# Mutating a minibinder against a hydrogenase maturation protease

The target is a hydrogenase maturation protease from the Parcubacteria group.

Target sequence: MKIFVFGNPDLDFDSLPLRILPELKKRLPKINFEIKDPNEEWDFFENELIIIDTVVGIDKPTVFDNLENFSAPPRVSAHDFDAYTNLKYLQKIGKIKKIKIIGIPPKIPEKEAIESAIKIISN

Starting binder: STAERRERTREFLRLAIEYAKNRDPSVAAYIKRSLDIVDALDDLDADQLRLFVRLVYERMQRRLPRNEVERFAPYLN

Co-folded model of the target and the binder:
């Protein structure tokens, strides 16, 4: 299983997925976690893509099974729009057929983010 | 109109690519993908296109000389 992780270590509100990643790798050693910029060109494309990403406007880690729910109002963050449009583009050109987004709120304790992400990924 | 906004957005992205490519190739590549996205997604409305321009402009401000990037500020509208 391969999971992309989005985030920016230099932005406090966008760093949580990257900060929990070492523990996720330790707890789930069979999963291939790859850090990606949502706006870079990826060398490999999967029919199904699973992403961990910061999502503004949610209270707890939340799974989005389609881009429409991910982009639902009131989304105003620049980060959310970048990810949405890039993924919609890749889906439209046929590089991705199915997408699942594990949304992490920007301001929750690391332990909570880790345990919730493990539960979602292992389920 | 949305068509006029789209053409102005494409104009900005093309000029920004030419500016960035000799200064920061990774920023130029980001802007090229942004142009590809705008060309492929025909259902972006005018507000979404304005947001696209702002995001590209802000990325340029973070990576490129601010005084030079400010020449593109009129595209923020």
């Amino acid at each position: 299983m391969k999971i992309f992780v989005f985030g920016n270590p230099d932005l406090d509100f966008d760093s949580l997925p990257l900060r929990i990643l070492p523990e996720l790798k330790k707890r789930l050693p069979k999963i291939n976690f790859e850090i990606k910029d949502p706006n870079e060109e990826w060398d490999f494309f999967e029919n199904e893509l699973i992403i961990i990403d910061t999502v503004v406007g949610i209270d707890k880690p939340t799974v989005f099974d389609n881009l429409e729910n991910f982009s639902a109002p009131p989304r105003v963050s620049a980060h959310d729009f970048d990810a949405y449009t890039n993924l919609k583009y890749l889906q439209k050109i046929g590089k991705i057929k199915k997408i699942k987004i594990i949304g992490i709120p920007p301001k929750i304790p690391e332990k909570e983010a880790i345990e919730s992400a493990i539960k979602i990924i292992s389920n | 109109s949305t068509a006029e906004r789209r053409e102005r957005t494409r104009e900005f992205l093309r000029l920004a690519i030419e500016y960035a490519k000799n200064r920061d190739p990774s920023v130029a590549a980001y802007i090229k993908r942004s142009l590809d996205i705008v060309d492929a997604l025909d259902d972006l409305d005018a507000d979404q296109l304005r947001l696209f321009v702002r995001l590209v402009y802000e990325r340029m401000q973070r990576r490129l000389p601010r005084n030079e990037v400010e020449r593109f500020a009129p595209y923020l509208n």

All structures here, and all verdicts on whether a mutation helps or harms binding, are computed rather than measured.

## Round 1: I37V/D42A

Binder I37 rests against target T85 and Y89, and binder D42 forms a salt bridge with target K92. What does I37V/D42A do to the starting design, our first reference?

Result: The modelled interface deteriorates sharply, and the reference stands. No reliable pose emerges. Valine offers less nonpolar surface and alanine has no charge, so either mutation could be responsible.

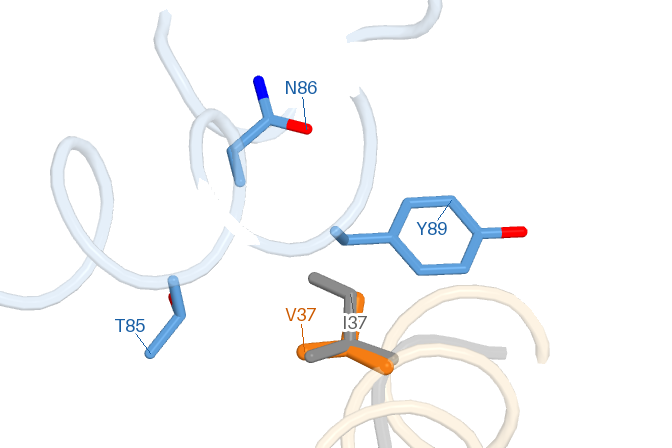
I37V is shown near target T85, N86 and Y89, with the old side chain gray, the new one orange and target residues blue. The close-ups each come from a single predicted structure, whose polar contacts are dashed; a bond that most other predictions lack is treated as absent in the text.

## Round 2: L41M

In a binder loop, L41 lies against target T85 and K88. Can methionine take its place?

Result: The predicted effect is strongly negative, so leucine stays. The binder cannot be placed with confidence; perhaps this site needs leucine's branched shape as well as its hydrophobicity.

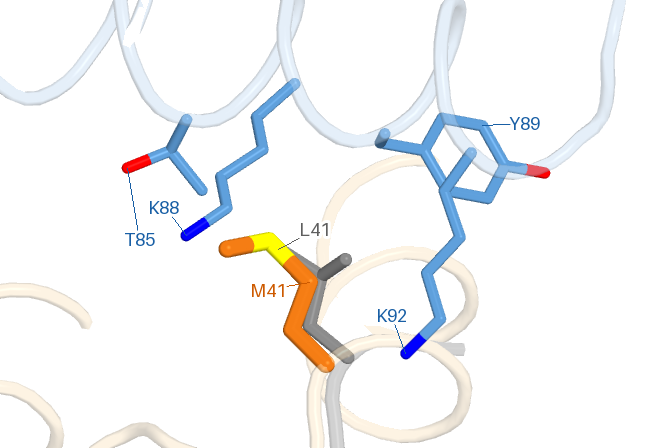
L41M appears beside target T85, K88, Y89 and K92.

## Round 3: Q48L

Q48, on binder helix 3, touches target F81. How does leucine fare beside that aromatic ring?

Result: This variant is expected to be a much weaker binder and is dropped. Leucine seems a natural partner for phenylalanine, and there is no dependable pose to explain the loss.

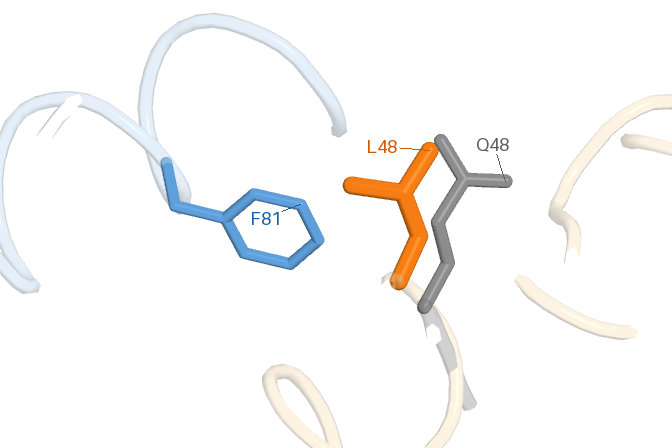
Q48L is drawn with target F81.

## Round 4: F52I/L55E

Further along helix 3, binder F52 contacts target F81 and T85, while binder L55 contacts target A78 and F81. What follows from F52I/L55E?

Result: The modelled interface deteriorates badly, leaving the reference unchanged. The pose is uncertain, but glutamate might be repelled by nearby target D82.

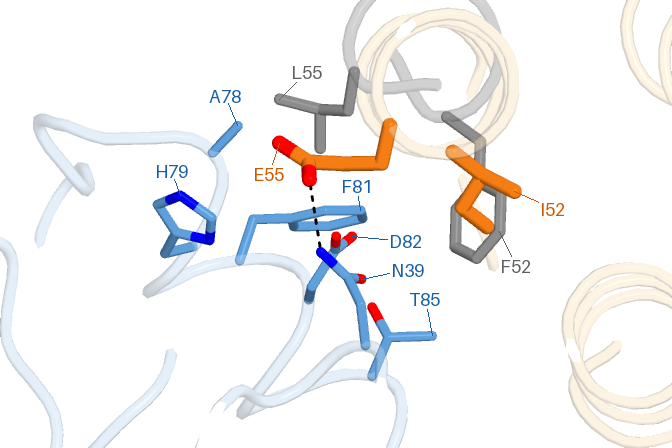
F52I/L55E is shown among target A78, F81, D82 and T85.

## Round 5: D36K

D36, on binder helix 2, leans on target Y89. What happens when its charge is reversed?

Result: The modelled interface improves, and D36K enters the reference. K36 only grazes target Y89, so the gain may be electrostatic: this helix faces the acidic target E41.

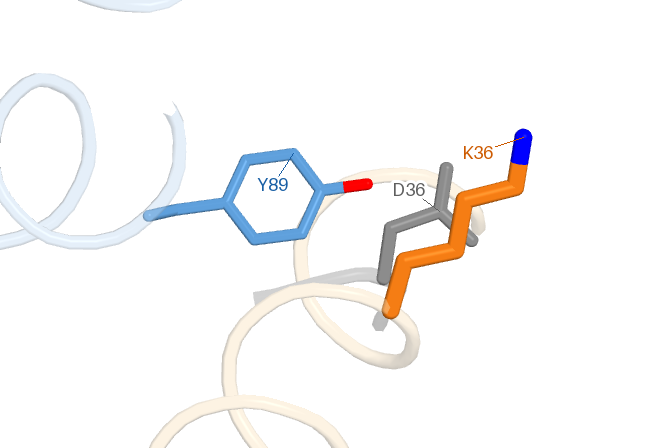
D36K appears next to target Y89.

## Round 6: R33Y/F52N/L55N

On binder helix 2, R33 touches target E40, E41 and Y89, with a salt bridge to E41 and a hydrogen bond to N86. Binder F52 meets target F81 and T85, and binder L55 meets target A78, F81 and D82. How does R33Y/F52N/L55N compare?

Result: The predicted effect is positive, and all three carry forward. Y33 loses the salt bridge but keeps those neighbours, and both rests on and hydrogen-bonds to target N86. N52 just brushes target F81, while N55 hydrogen-bonds to target D82 and the A78 backbone. Binder I37 also reaches target N86, and binder R59 forms a salt bridge with target D37. The new polar bonds may help, though no mutation can be credited alone.

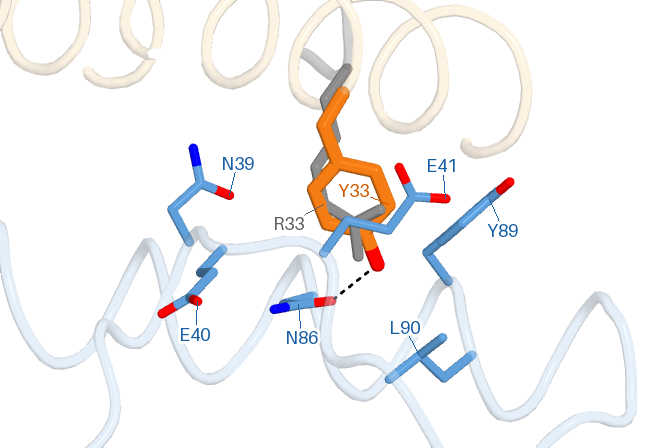
R33Y is shown with target E40, E41, N86 and Y89.

## Round 7: Y33A/D43Y/R59K

Binder Y33 sits among target E40, E41, N86 and Y89. Binder D43 (loop) and R59 (helix 3) form salt bridges with target K88 and D37, respectively. What does Y33A/D43Y/R59K bring?

Result: A far weaker binder is expected, and none is kept. No trustworthy pose is found; losing the ring at 33 or the charge at 43 could each matter.

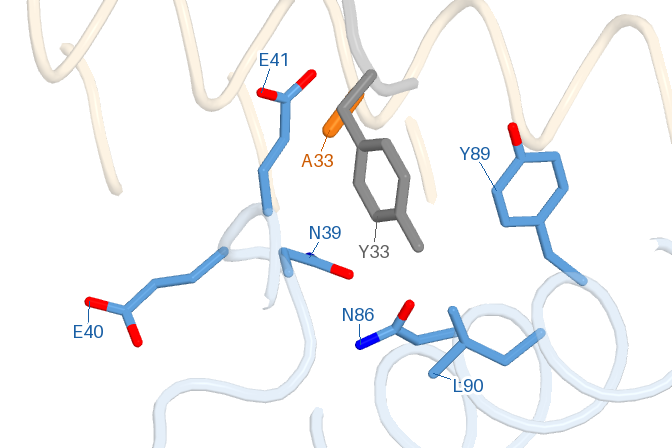
Y33A is drawn among target E40, E41, N86 and Y89.

## Round 8: L41R

Binder L41 still contacts target T85 and K88. How does arginine do here?

Result: The predicted effect is heavily negative, and leucine remains. The pose is unresolved, but a longer, positive side chain plausibly fits poorly beside target K88.

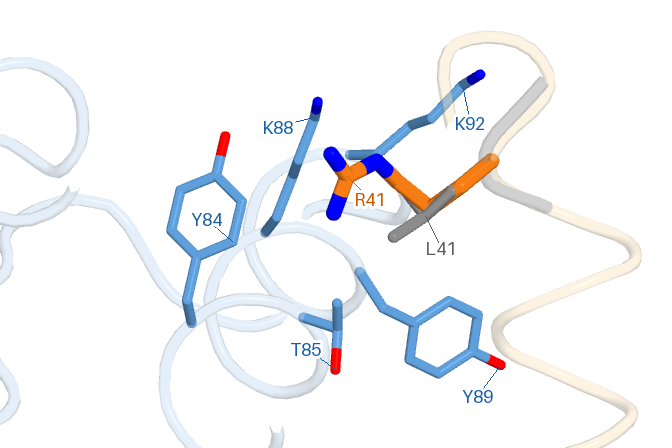
L41R is laid onto the earlier design's pose, near target T85, K88 and K92.

## Round 9: S34Y/K36L

On binder helix 2, S34 has no consistent target contact, and K36 now forms a salt bridge with target E41. What comes of S34Y/K36L?

Result: The modelled interface deteriorates greatly, so both are discarded. Y34 touches target N39 and hydrogen-bonds to target D82, but L36 loses the salt bridge and only skims target Y89. Binder I37 also loses target N86, and binder D42 its bridge to target K92. These losses apparently outweigh the additions.

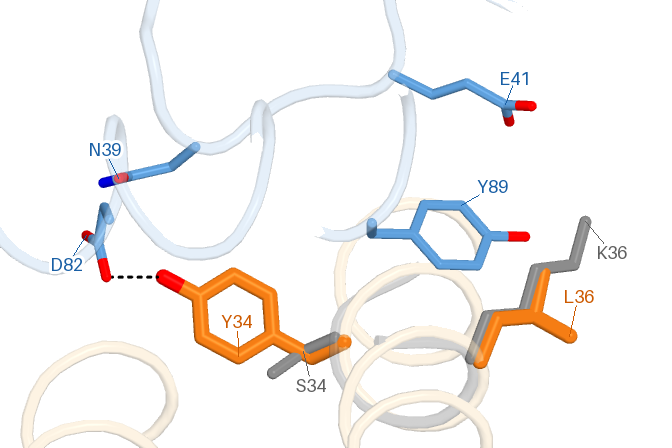
S34Y/K36L appears with target N39, E41, D82 and Y89.

## Round 10: Y33E

Binder Y33 hydrogen-bonds to target N86 and lies against target E40, E41 and Y89. Can glutamate fill that role?

Result: The variant is expected to bind much more weakly, and tyrosine stays. No credible pose forms, probably because the ring is gone and a negative charge faces two target glutamates.

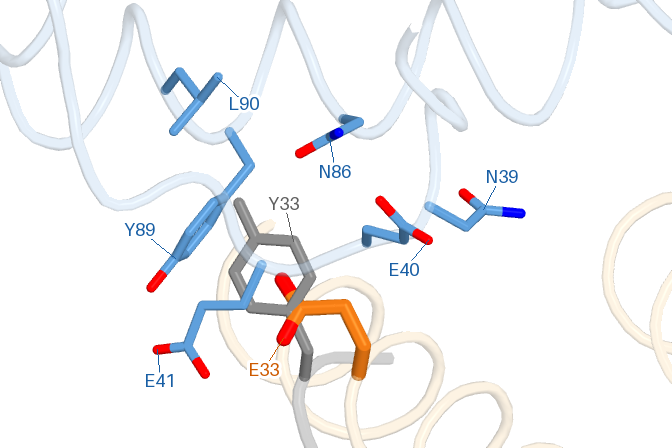
Y33E is shown near target E40, E41, N86 and Y89.

## Round 11: L51Q/R59N

On binder helix 3, L51 touches target F81, and R59 pairs with the charge of target D37. What is the effect of L51Q/R59N?

Result: This design is expected to be a stronger binder and becomes the reference. Q51 retains target F81, and binder N52 now settles against that ring too. N59 gives up the salt bridge and scarcely reaches target N39. Closer packing around F81 may contribute, but the contacts do not fully explain the gain.

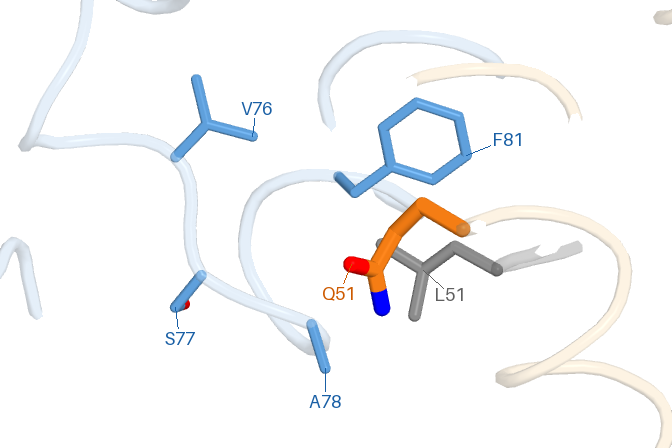
L51Q is drawn beside target V76, S77, A78 and F81.

## Round 12: K36Q/L44M/N55G

Binder K36 bridges to target E41, binder loop residue L44 grazes target T85, and binder N55 hydrogen-bonds to target A78 and D82. Where does K36Q/L44M/N55G lead?

Result: The predicted effect is large and negative; the reference holds. Q36 hydrogen-bonds to target Y89, and M44 lightly touches target F81 and T85. G55 has no lasting contact, and binder N52 loses its packing against target F81. The missing salt bridge and N55 bonds are likely costs.

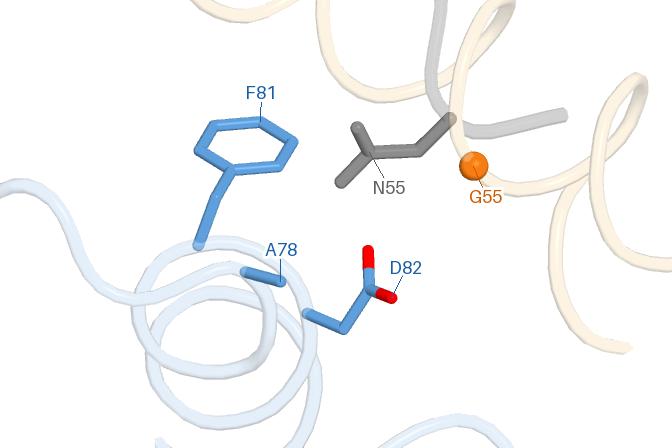
N55G appears with target A78, F81 and D82.

## Round 13: I37W

Binder I37 nestles against target T85 and Y89. What does tryptophan's larger surface do?

Result: The modelled interface deteriorates severely, and isoleucine is retained. Without a reliable pose, crowding by the bulky ring is only an inference.

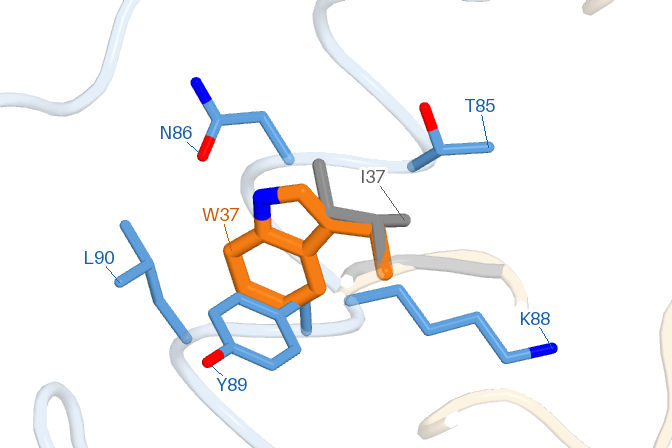
I37W is overlaid on the earlier design's pose, near target T85, N86 and Y89.

## Round 14: Y33I/Q51V/N55M

Binder Y33 and N55 supply hydrogen bonds to target N86, A78 and D82, while binder Q51 contacts target F81. How does the nonpolar set Y33I/Q51V/N55M perform?

Result: Much weaker binding is predicted, and the set is dropped. The binder's placement is uncertain, possibly because these side chains cannot make the same hydrogen bonds.

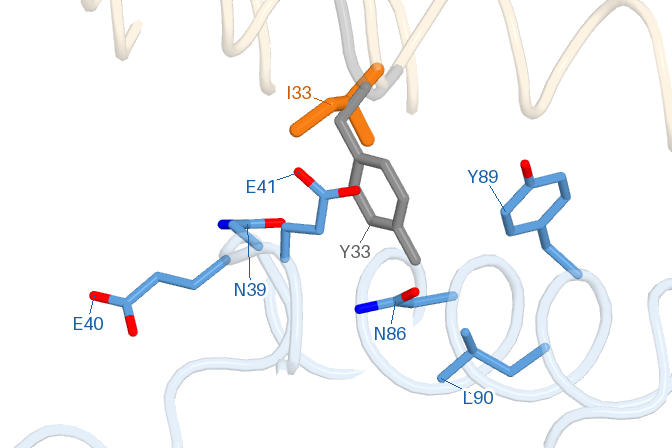
Y33I is shown among target E40, E41, N86 and Y89.

## Round 15: Y30T/L41Y/N55H

Y30, on binder helix 2, touches target N39. Binder L41 meets target T85, K88 and Y89, and binder N55 bonds to target A78 and D82. What about Y30T/L41Y/N55H?

Result: The predicted effect is sharply negative, with no convincing pose, and the reference stays. Earlier losses at position 41 make L41Y a suspect, though the others may contribute.

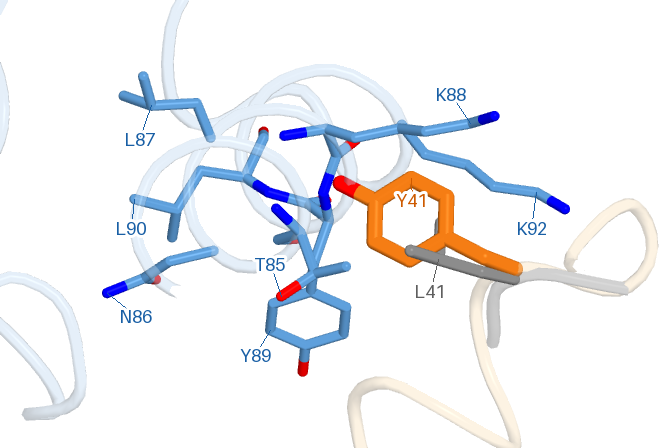
L41Y is placed on the earlier design's pose, beside target T85, K88 and Y89.

## Round 16: Y30L

Binder Y30 rests against target N39. What changes with leucine there?

Result: The modelled interface improves, and Y30L is kept. L30 touches both target N39 and E40, suggesting that the smaller side chain fits this loop better.

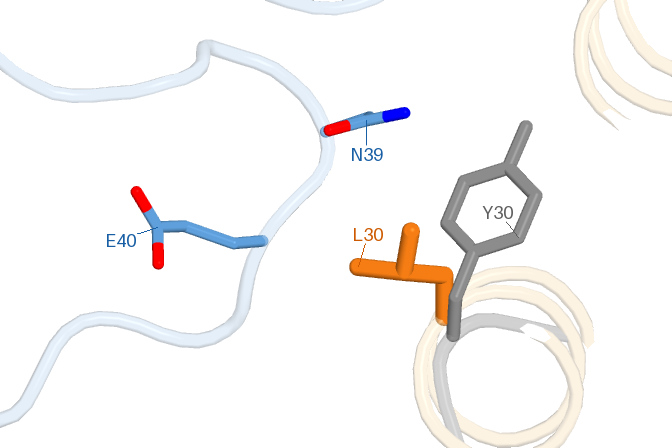
Y30L is drawn with target N39 and E40.

## The final design

The best design carries Y30L/R33Y/D36K/L51Q/F52N/L55N/R59N. Its interface is confidently modelled, and it is expected to be a much stronger binder than the start.

Final binder: STAERRERTREFLRLAIEYAKNRDPSVAALIKYSLKIVDALDDLDADQLRQNVRNVYENMQRRLPRNEVERFAPYLN

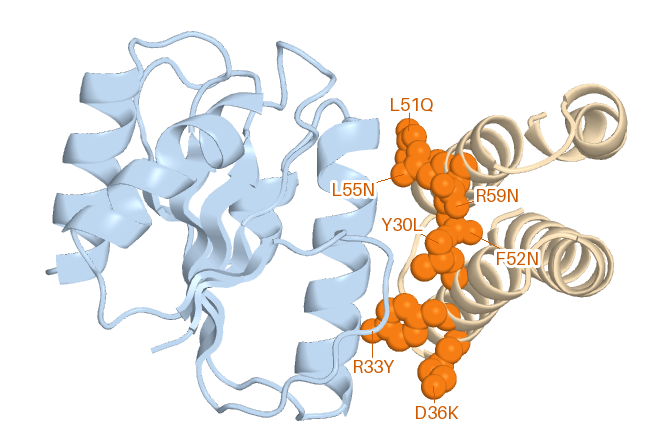
The final complex shows the target in pale blue and the binder in pale orange, with side chains that differ from the start as orange spheres.

## What this target wants

On binder helix 2, the predictions favor leucine at 30 against target N39 and E40, tyrosine at 33 bonding to target N86, and lysine at 36 opposite target E41. They favor branched nonpolar I37 and L41 against target T85 and Y89, with binder A40 alongside, its backbone bonding to target K92. Acidic binder D42 and D43 pair with target K92 and K88, though neither is tested alone.

On helix 3, they favor amides: binder Q48, Q51 and N52 surround target F81, and binder N55 bonds to target A78 and D82. Apart from Q48, this evidence comes from combined mutations.

The predictions argue against glutamate at binder position 33, tryptophan at 37, methionine or arginine at 41, and leucine at 48.